The target is a YdhG-like domain-containing protein, or possibly one domain of it. Its site spans several strands, the adjoining loops and the end of a helix, mixing aromatic and methionine side chains with lysines and an arginine.

Target sequence: MTMFAKVPDEYIEKLPEERKAAVSKLRETIKSNLPKGFEECINYKMIGFVVPHSLHPDGYHCDPKLPLPFINIASQKKFIALYHMGIYSNKALLDWFVAEYPRHVNTKLDMGKSCIRFKNINKIPYTLIAKLCQKMTPQDWITLYEQNIKNHEK

Starting binder, a 65-residue minibinder: MTREQKLEEIMNIIEHKGKKALEEYISGLSEDNKDLIMELYDVYKYMRFMPREIAEDILDIVEKD

Co-folded model of the target and the binder:
């Protein structure tokens, strides 16, 4: 049983006050711009957007009882994090996002190999994130996941 | 050690040795970088699908500290 949050509204309610507006806007941006078929939930102690079992019955290969994850957002100690599971296995999408980033905000893209980090909560490029969300349907993600992630996991 | 050898060491820690071993490995780093690494480990632990990518982020943080 998690001791943190059971639903996205509760997750936001428990945030430090200065983080609530930015995380709420990021959540709504993602929720409003994802193609039909993704579902919002809490998973991995974060706000998550997943492919439900109704669309991908095998679930997640690491734990088939859980739905296939796609995007997570979290308020972490020094930044807000965006975990986009598909961007690193799709070179065209990654290159597009990196090239577009400076056209939306004047801060440097802080992107590791696993997540995108927003240290300045007033410099989150919501319009770019909305466009990113529109780039992959549930079927696009399932195909990429099956080809590049599920079959290469041990 | 080469970068590949360092990555394999970190992957072995996060995949097989666990939280306390990782805490010992990073014990000499600044508090901010220790917190960042432990947050990355938590993501790996729960999601378990990007071990090499997480290890690369961890190593980059270690080397910049």
């Amino acid at each position: 049983m998690t001791m943190f949050a059971k639903v996205p509204d509760e997750y936001i309610e428990k945030l430090p006050e200065e983080r609530k507006a930015a995380v709420s806007k990021l959540r709504e941006t993602i929720k409003s711009n994802l193609p039909k078929g993704f579902e919002e939930c809490i998973n991995y102690k974060m706000i998550g957007f997943v492919v439900p079992h109704s669309l991908h019955p095998d679930g997640y290969h690491c734990d088939p009882k859980l739905p296939l994850p796609f995007i997570n957002i979290a308020s972490q100690k020094k930044f807000i994090a965006l975990y986009h599971m598909g961007i690193y296995s799709n070179k065209a999408l990654l290159d597009w996002f990196v090239a577009e980033y400076p056209r939306h905000v004047n801060t440097k893209l802080d992107m590791g190999k696993s997540c995108i980090r927003f240290k300045n909560i007033n410099k989150i490029p919501y319009t770019l994130i909305a466009k990113l969300c529109q780039k992959m349907t549930p079927q696009d993600w399932i195909t990429l996941y099956e080809q590049n992630i599920k079959n290469h996991e041990k | 050690m080469t970068r590949e050898q360092k990555l394999e060491e970190i992957m072995n820690i996060i995949e097989h040795k666990g939280k306390k071993a990782l805490e010992e490995y990073i014990s000499g780093l600044s508090e901010d970088n220790k917190d960042l690494i432990m947050e990355l480990y938590d993501v790996y632990k729960y999601m378990r699908f990007m071990p090499r990518e997480i290890a690369e982020d961890i190593l980059d943080i270690v080397e910049k500290d």

All structures and binding outcomes here are predictions from computed models, and none is measured. Each mutant is built on and compared with the parent sequence, meaning the best design so far.

## Mutant 1

The mutant with p.Glu39Trp, p.Tyr46Ser and p.Glu56Thr looks, by prediction, like a worse binder than the parent sequence. In the parent, binder Glu39 hydrogen bonds to target Gln76 and the Lys77 backbone, while binder Tyr46 lies against target Tyr44 and Lys45. The mutant has no reliable pose, but tryptophan's inability to replace a hydrogen-bond-accepting carboxylate is a plausible cause.

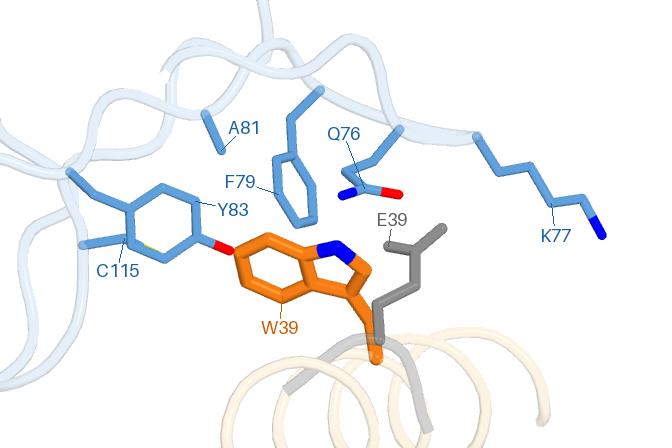
p.Glu39Trp near target Gln76, Lys77 and Phe79, with the old side chain gray, the new one orange and target residues blue. Each close-up shows one of several predicted models, with close polar atoms joined by dashes; the text goes by what most predictions agree on, which may be fewer bonds.

## Mutant 2

Combining p.Asp35Lys and p.Asp60Gln yields a binder predicted to grip the target far less firmly, with no dependable placement. Binder Asp35 forms a salt bridge with target Lys77, whereas Asp60 has no steady contact. Putting a positive charge opposite that lysine is the likelier problem.

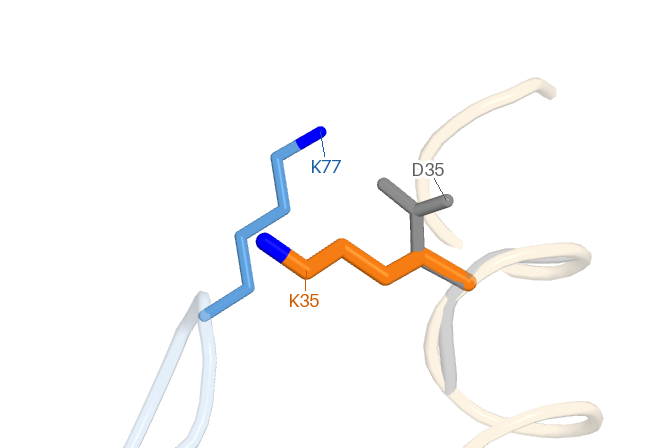
p.Asp35Lys near target Lys77, overlaid on the parent's pose.

## Mutant 3

For p.Val43Lys, p.Phe49Arg and p.Asp57Gln, the computed verdict is a severely impaired binder. In the parent, binder Val43 packs against target Tyr83, Phe49 against target Met85 and Ile149, and Asp57 hydrogen bonds to the target's Lys113–Ser114 loop. The mutant's position is uncertain, but placing two charges on largely nonpolar surfaces is probably costly.

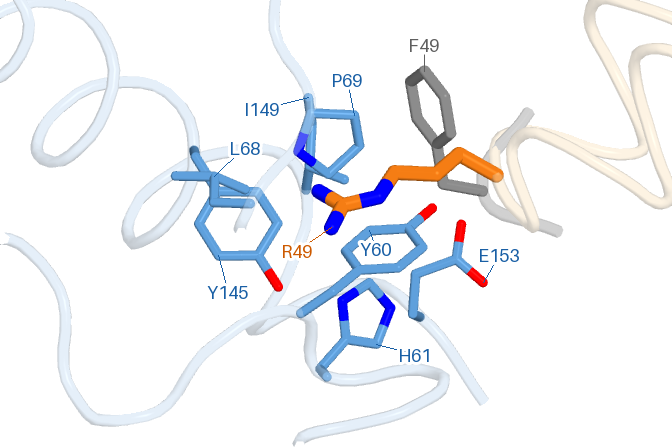
p.Phe49Arg near target Tyr60, Pro69 and Ile149, overlaid on the parent's pose.

## Mutant 4

When p.Glu39Tyr, p.Leu40Val, p.Val43Thr and p.Ile54Ala are introduced, predicted binding declines and no convincing pose emerges. Binder Leu40 and Ile54 only graze the target in the parent. Suspicion falls more on losing the Glu39 carboxylate and adding a hydroxyl where Val43 meets target Tyr83.

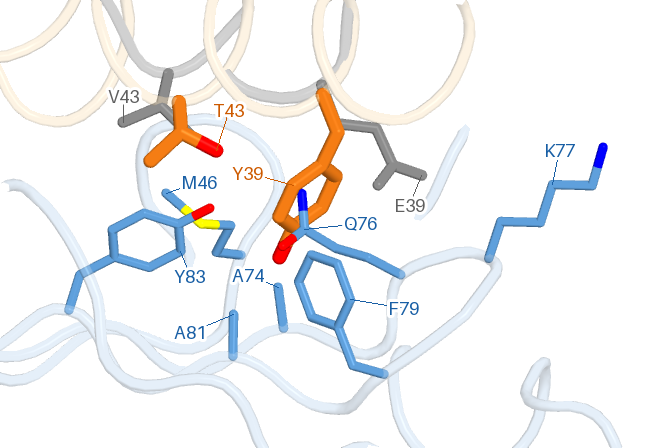
p.Glu39Tyr and p.Val43Thr near target Gln76, Phe79 and Tyr83, overlaid on the parent's pose.

## Mutant 5

Modeled next are p.Asp35Pro and p.Tyr46Pro, which appear to leave binding about the same. Both prolines sit in the binder's third helix. They still pack against target Lys77 and Tyr44 respectively, but the salt bridge to Lys77 and the hydrogen bond to Lys45 disappear. New packing by binder Leu36, Ile54 and Glu56 may compensate. The parent sequence stays.

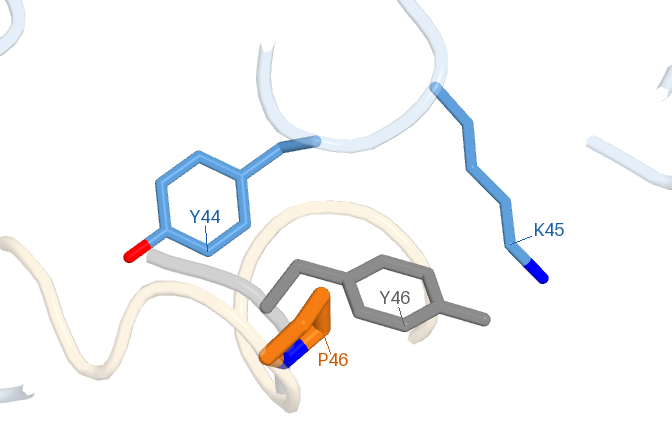
p.Tyr46Pro beside target Tyr44 and Lys45.

## Mutant 6

Here p.Glu39Met, p.Pro51Tyr and p.Glu56Ile are examined, and predicted binding is greatly diminished. Binder positions 51 and 56, in the fourth helix, contribute little contact in the parent. Methionine approximates glutamate's length without its polar tip, which could matter beside target Gln76, although there is no trustworthy pose to check.

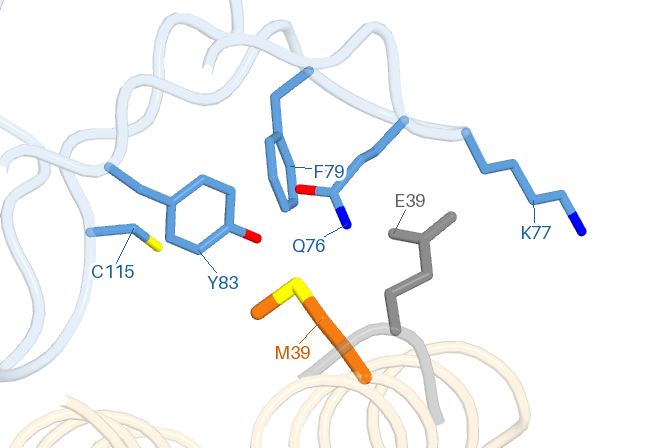
p.Glu39Met near target Gln76, Lys77 and Phe79, overlaid on the parent's pose.

## Mutant 7

The mutant with p.Leu36Ile, p.Glu39Asp, p.Leu40Val and p.Tyr46Ala looks like a far better binder in the model. Binder Asp39 still hydrogen bonds to target Gln76 and Lys77, both now through backbone bonds, and adds packing on Phe79. Ile36 keeps target Phe79 and reaches Arg117, while Val40 and Ala46 make only glancing contact.

Unchanged binder residues gain too: Val43 meets target Met46, and Tyr44 packs against target Tyr83 and bonds to the Ser114 backbone. Binder Asp57 gives up its bonds to Ser114. Smaller side chains may let the third helix settle closer, though no single substitution can be credited. All four enter the parent sequence.

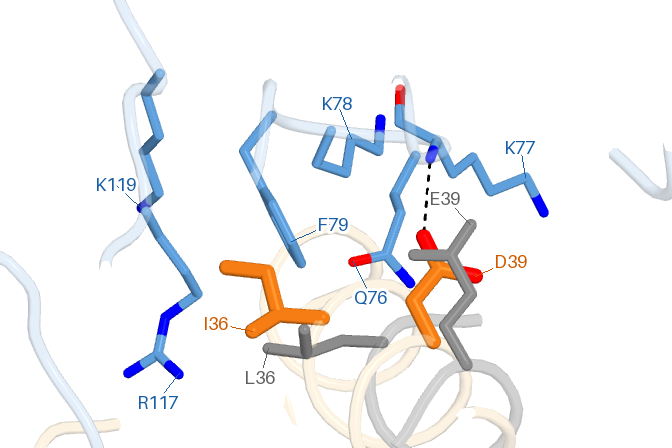
p.Glu39Asp and p.Leu36Ile near target Gln76, Lys77, Phe79 and Arg117.

## Mutant 8

Together, p.Asp35Glu, p.Ile36Met and p.Val40Ile yield a binder expected to grip less firmly. Binder Asp35 pairs with both target Lys77 and Lys78, but Glu35 keeps only Lys78. Met36 leaves target Phe79 and reaches Lys119. Binder Asp39, Val43 and Tyr44 each lose a packing partner, suggesting that the longer side chains unseat the helix.

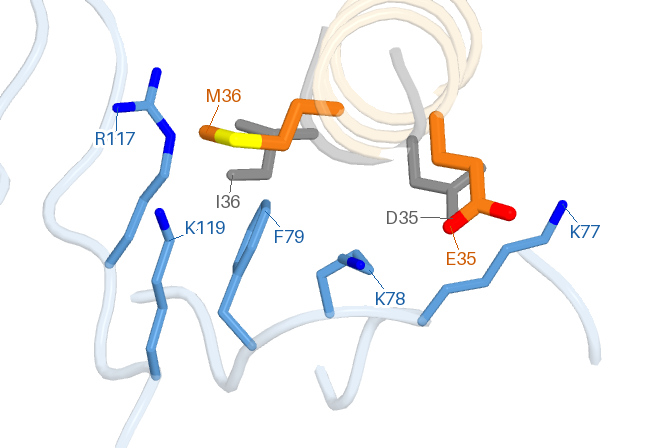
p.Ile36Met and p.Asp35Glu near target Lys77, Lys78, Phe79 and Lys119.

## Mutant 9

For p.Asn12Asp, p.Leu29Ile and p.Arg48Glu, the computed verdict is an improved binder. Binder positions 12 and 29 have no steady target contact. Loop residue 48 keeps its packing on target Cys62 but loses a hydrogen bond to that residue's backbone, so the contacts do not explain the gain. A more negative binder may suit this lysine-rich site. All three are carried forward.

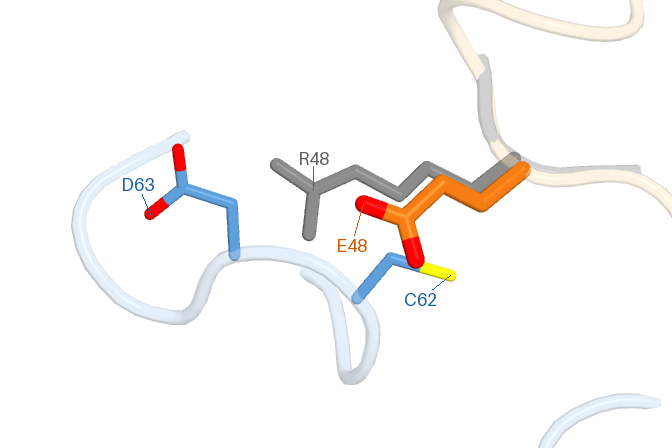
p.Arg48Glu beside target Cys62 and Asp63.

## Mutant 10

When p.Asp32Ser, p.Ile36Leu, p.Glu48Arg and p.Ile61Leu are introduced, predicted binding falls steeply and the model cannot place the binder reliably. Serine cannot maintain the salt bridge from binder Asp32 to target Lys78, and positions 36 and 48 revert to their starting residues. The loss of negative charge may contribute.

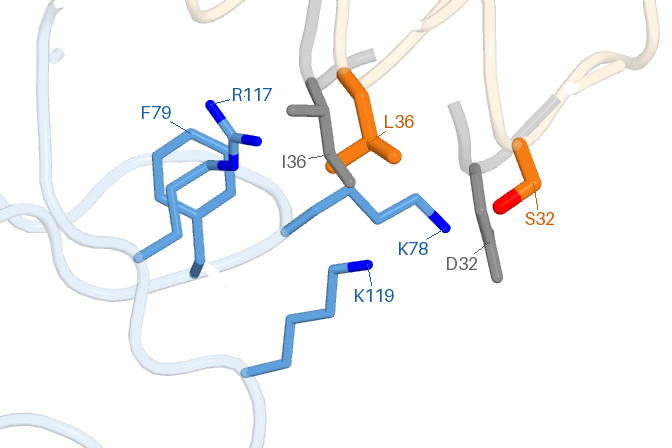
p.Ile36Leu and p.Asp32Ser near target Lys78, Phe79 and Arg117.

## Mutant 11

The modeled set p.Met11Leu, p.Ile29Leu, p.Val40Met and p.Met50Ala appears to impair binding severely. Binder positions 11 and 29 stay clear of the interface, and 50 still grazes target Glu153. Met40 loses valine's light contacts with target Phe79, Tyr83 and Cys115. These small differences hardly explain so large a drop.

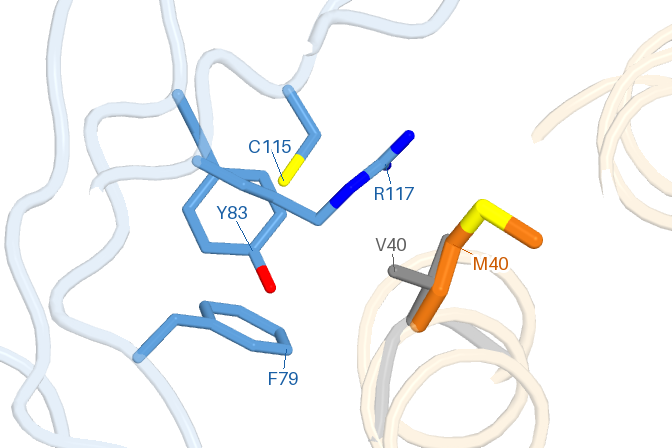
p.Val40Met near target Phe79, Tyr83, Cys115 and Arg117.

## Mutant 12

Here p.Asp35Ile, p.Ala46Met, p.Met47Asp and p.Glu48Lys are examined, and computed binding is sharply diminished. Binder Met47 nestles against target Tyr44, Pro69 and Met85, whereas Asp47 merely brushes Tyr44, as might be expected of a short, charged group on a nonpolar patch. Ile35 loses the salt bridge to target Lys77, and Lys48 leaves target Cys62. Although Met46 reaches target Lys45, the binder shifts and its Tyr44 loses target Tyr83 and Ser114.

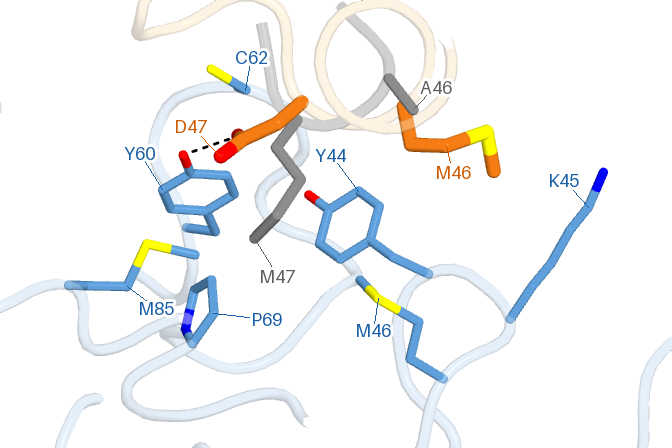
p.Met47Asp and p.Ala46Met near target Tyr44, Lys45, Pro69 and Met85.

## Mutant 13

The mutant with p.Asp39Ser, p.Val43Ile, p.Tyr44Phe and p.Asp57Ile looks like a far worse binder, with no credible predicted pose. Binder Tyr44 hydrogen bonds to the backbone of target Ser114 and Cys115, and phenylalanine lacks the hydroxyl for that job. The carboxylates facing target Lys77 and Lys113 also go, so several polar anchors are probably lost at once.

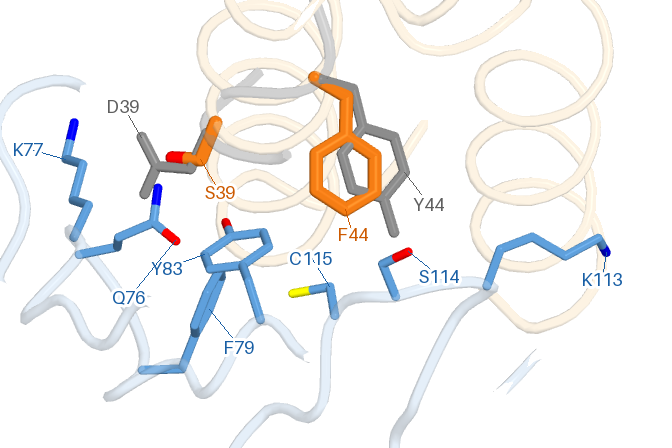
p.Tyr44Phe and p.Asp39Ser near target Gln76, Tyr83, Ser114 and Cys115, overlaid on the parent's pose.

## Mutant 14

Combining p.Asp39Tyr, p.Val40Leu, p.Tyr44Leu and p.Met47Trp yields a binder predicted to grip far less firmly. It docks differently: binder Tyr39 takes over the patch at target Tyr44, Pro69 and Met85, Trp47 moves to target Trp141 and Asn148, and Leu44 trades its backbone bonds for packing on target Lys113. The new contacts apparently cannot replace the old arrangement.

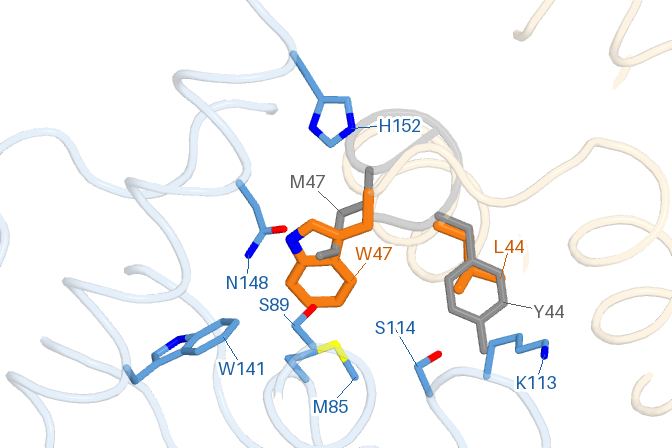
p.Met47Trp and p.Tyr44Leu near target Lys113, Trp141 and Asn148, with the parent binder overlaid on the new pose.

## Mutant 15

For p.Asp39Glu and p.Glu48Pro, the computed verdict is a strongly impaired binder. Binder Glu39 keeps its bond to the target Lys77 backbone but loses the Gln76 bond and Phe79 packing. Pro48 retains target Cys62 and adds a backbone bond to Tyr60. The pose shifts, pulling binder Tyr44 off target Tyr83 and breaking its bond to Ser114. Glutamate's extra length may be responsible, but the proline could also reshape the loop.

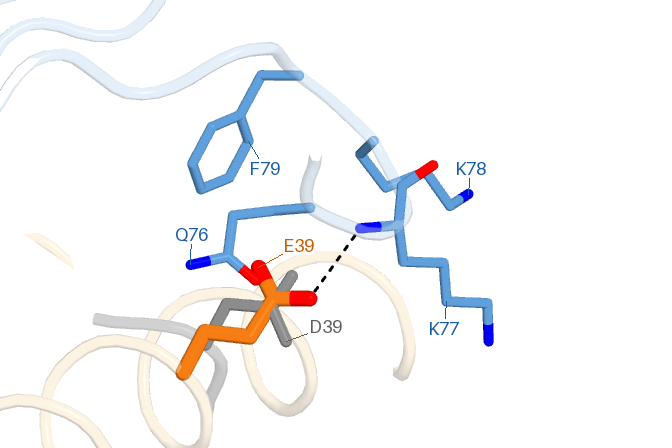
p.Asp39Glu near target Gln76, Lys77, Lys78 and Phe79.

## Mutant 16

When p.Val40Ser, p.Ala46Glu, p.Glu48Arg and p.Met50Pro are introduced, predicted binding declines. Some contacts are gained: binder Ser40 and Asp57 both engage target Arg117, and Pro50 packs against target Glu153. However, binder Tyr44 loses its bonds to the backbone of target Ser114 and Cys115, which seems to outweigh those additions.

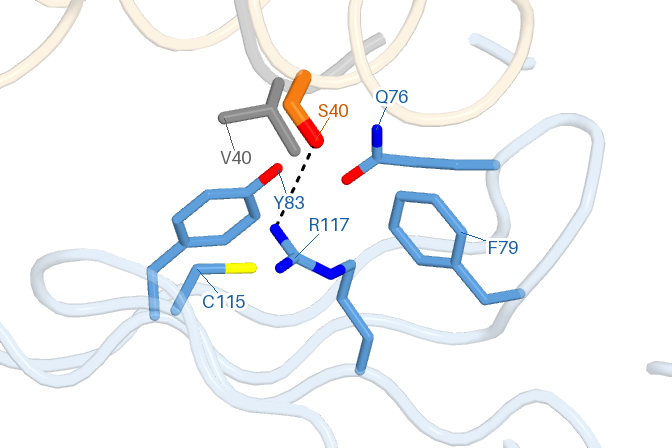
p.Val40Ser near target Phe79, Tyr83, Cys115 and Arg117.

## Mutant 17

The modeled pair p.Lys19Arg and p.Lys34Arg appears to enhance binding. These positions lie in the binder's second and third helices, and neither has steady target contact before or after. Charge is unchanged, and the interface offers no explanation, though arginine might stabilize the helices. Both substitutions are kept.

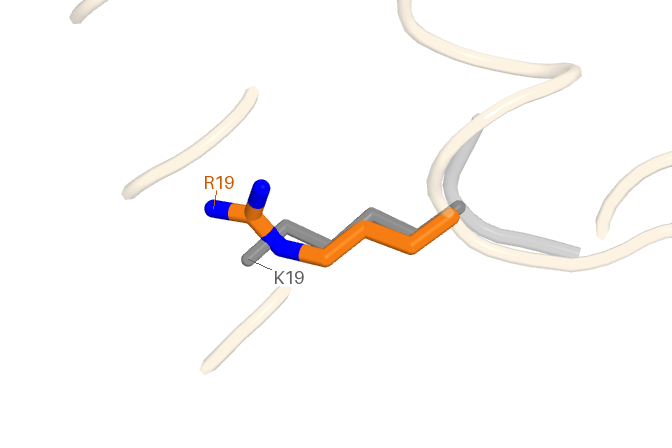
p.Lys19Arg, with no target residue close enough to draw.

## What the predictions favor

Mutant 17 is the best design overall, with far better predicted binding than the start and a confidently modeled interface. It accumulates the substitutions of mutants 7, 9 and 17.

Final binder: MTREQKLEEIMDIIEHKGRKALEEYISGISEDNRDIIMDVYDVYKAMEFMPREIAEDILDIVEKD

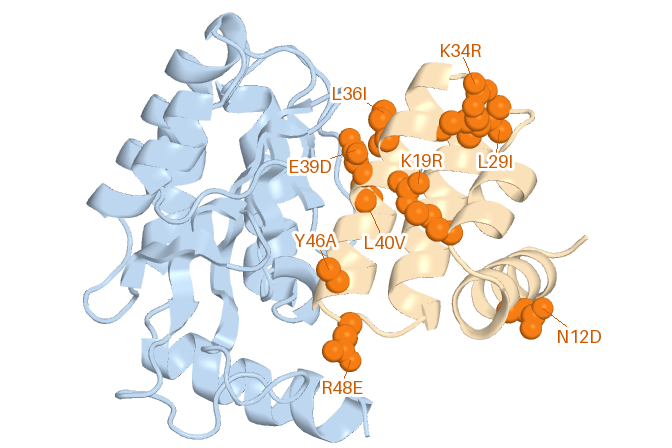
The final complex, with the target pale blue, the binder pale orange and side chains that differ from the start as orange spheres.

Every mutant changes several residues, so these preferences are inferences. The binder's third helix carries most of the interface. The predictions favor Asp32 and Asp35 facing target Lys77 and Lys78, a short carboxylate at 39 beside target Gln76, and compact, branched side chains at 36, 40 and 43 over the strands bearing target Phe79 and Tyr83.

Binder position 44 appears to need tyrosine, whose ring packs against target Tyr83 while its hydroxyl can reach the Ser114–Cys115 backbone. Hydrophobic Met47 and Phe49 cover the area around target Met85, and acidic residues at 56 and 57 meet target Lys113. Position 46 can be small, and the best designs have glutamate at 48.

The models argue against a positive charge at binder position 35, charges at 43, 47 or 49, and bulkier side chains at 39 and 40. Extra contacts seem a poor trade whenever they pull binder Tyr44 from its place.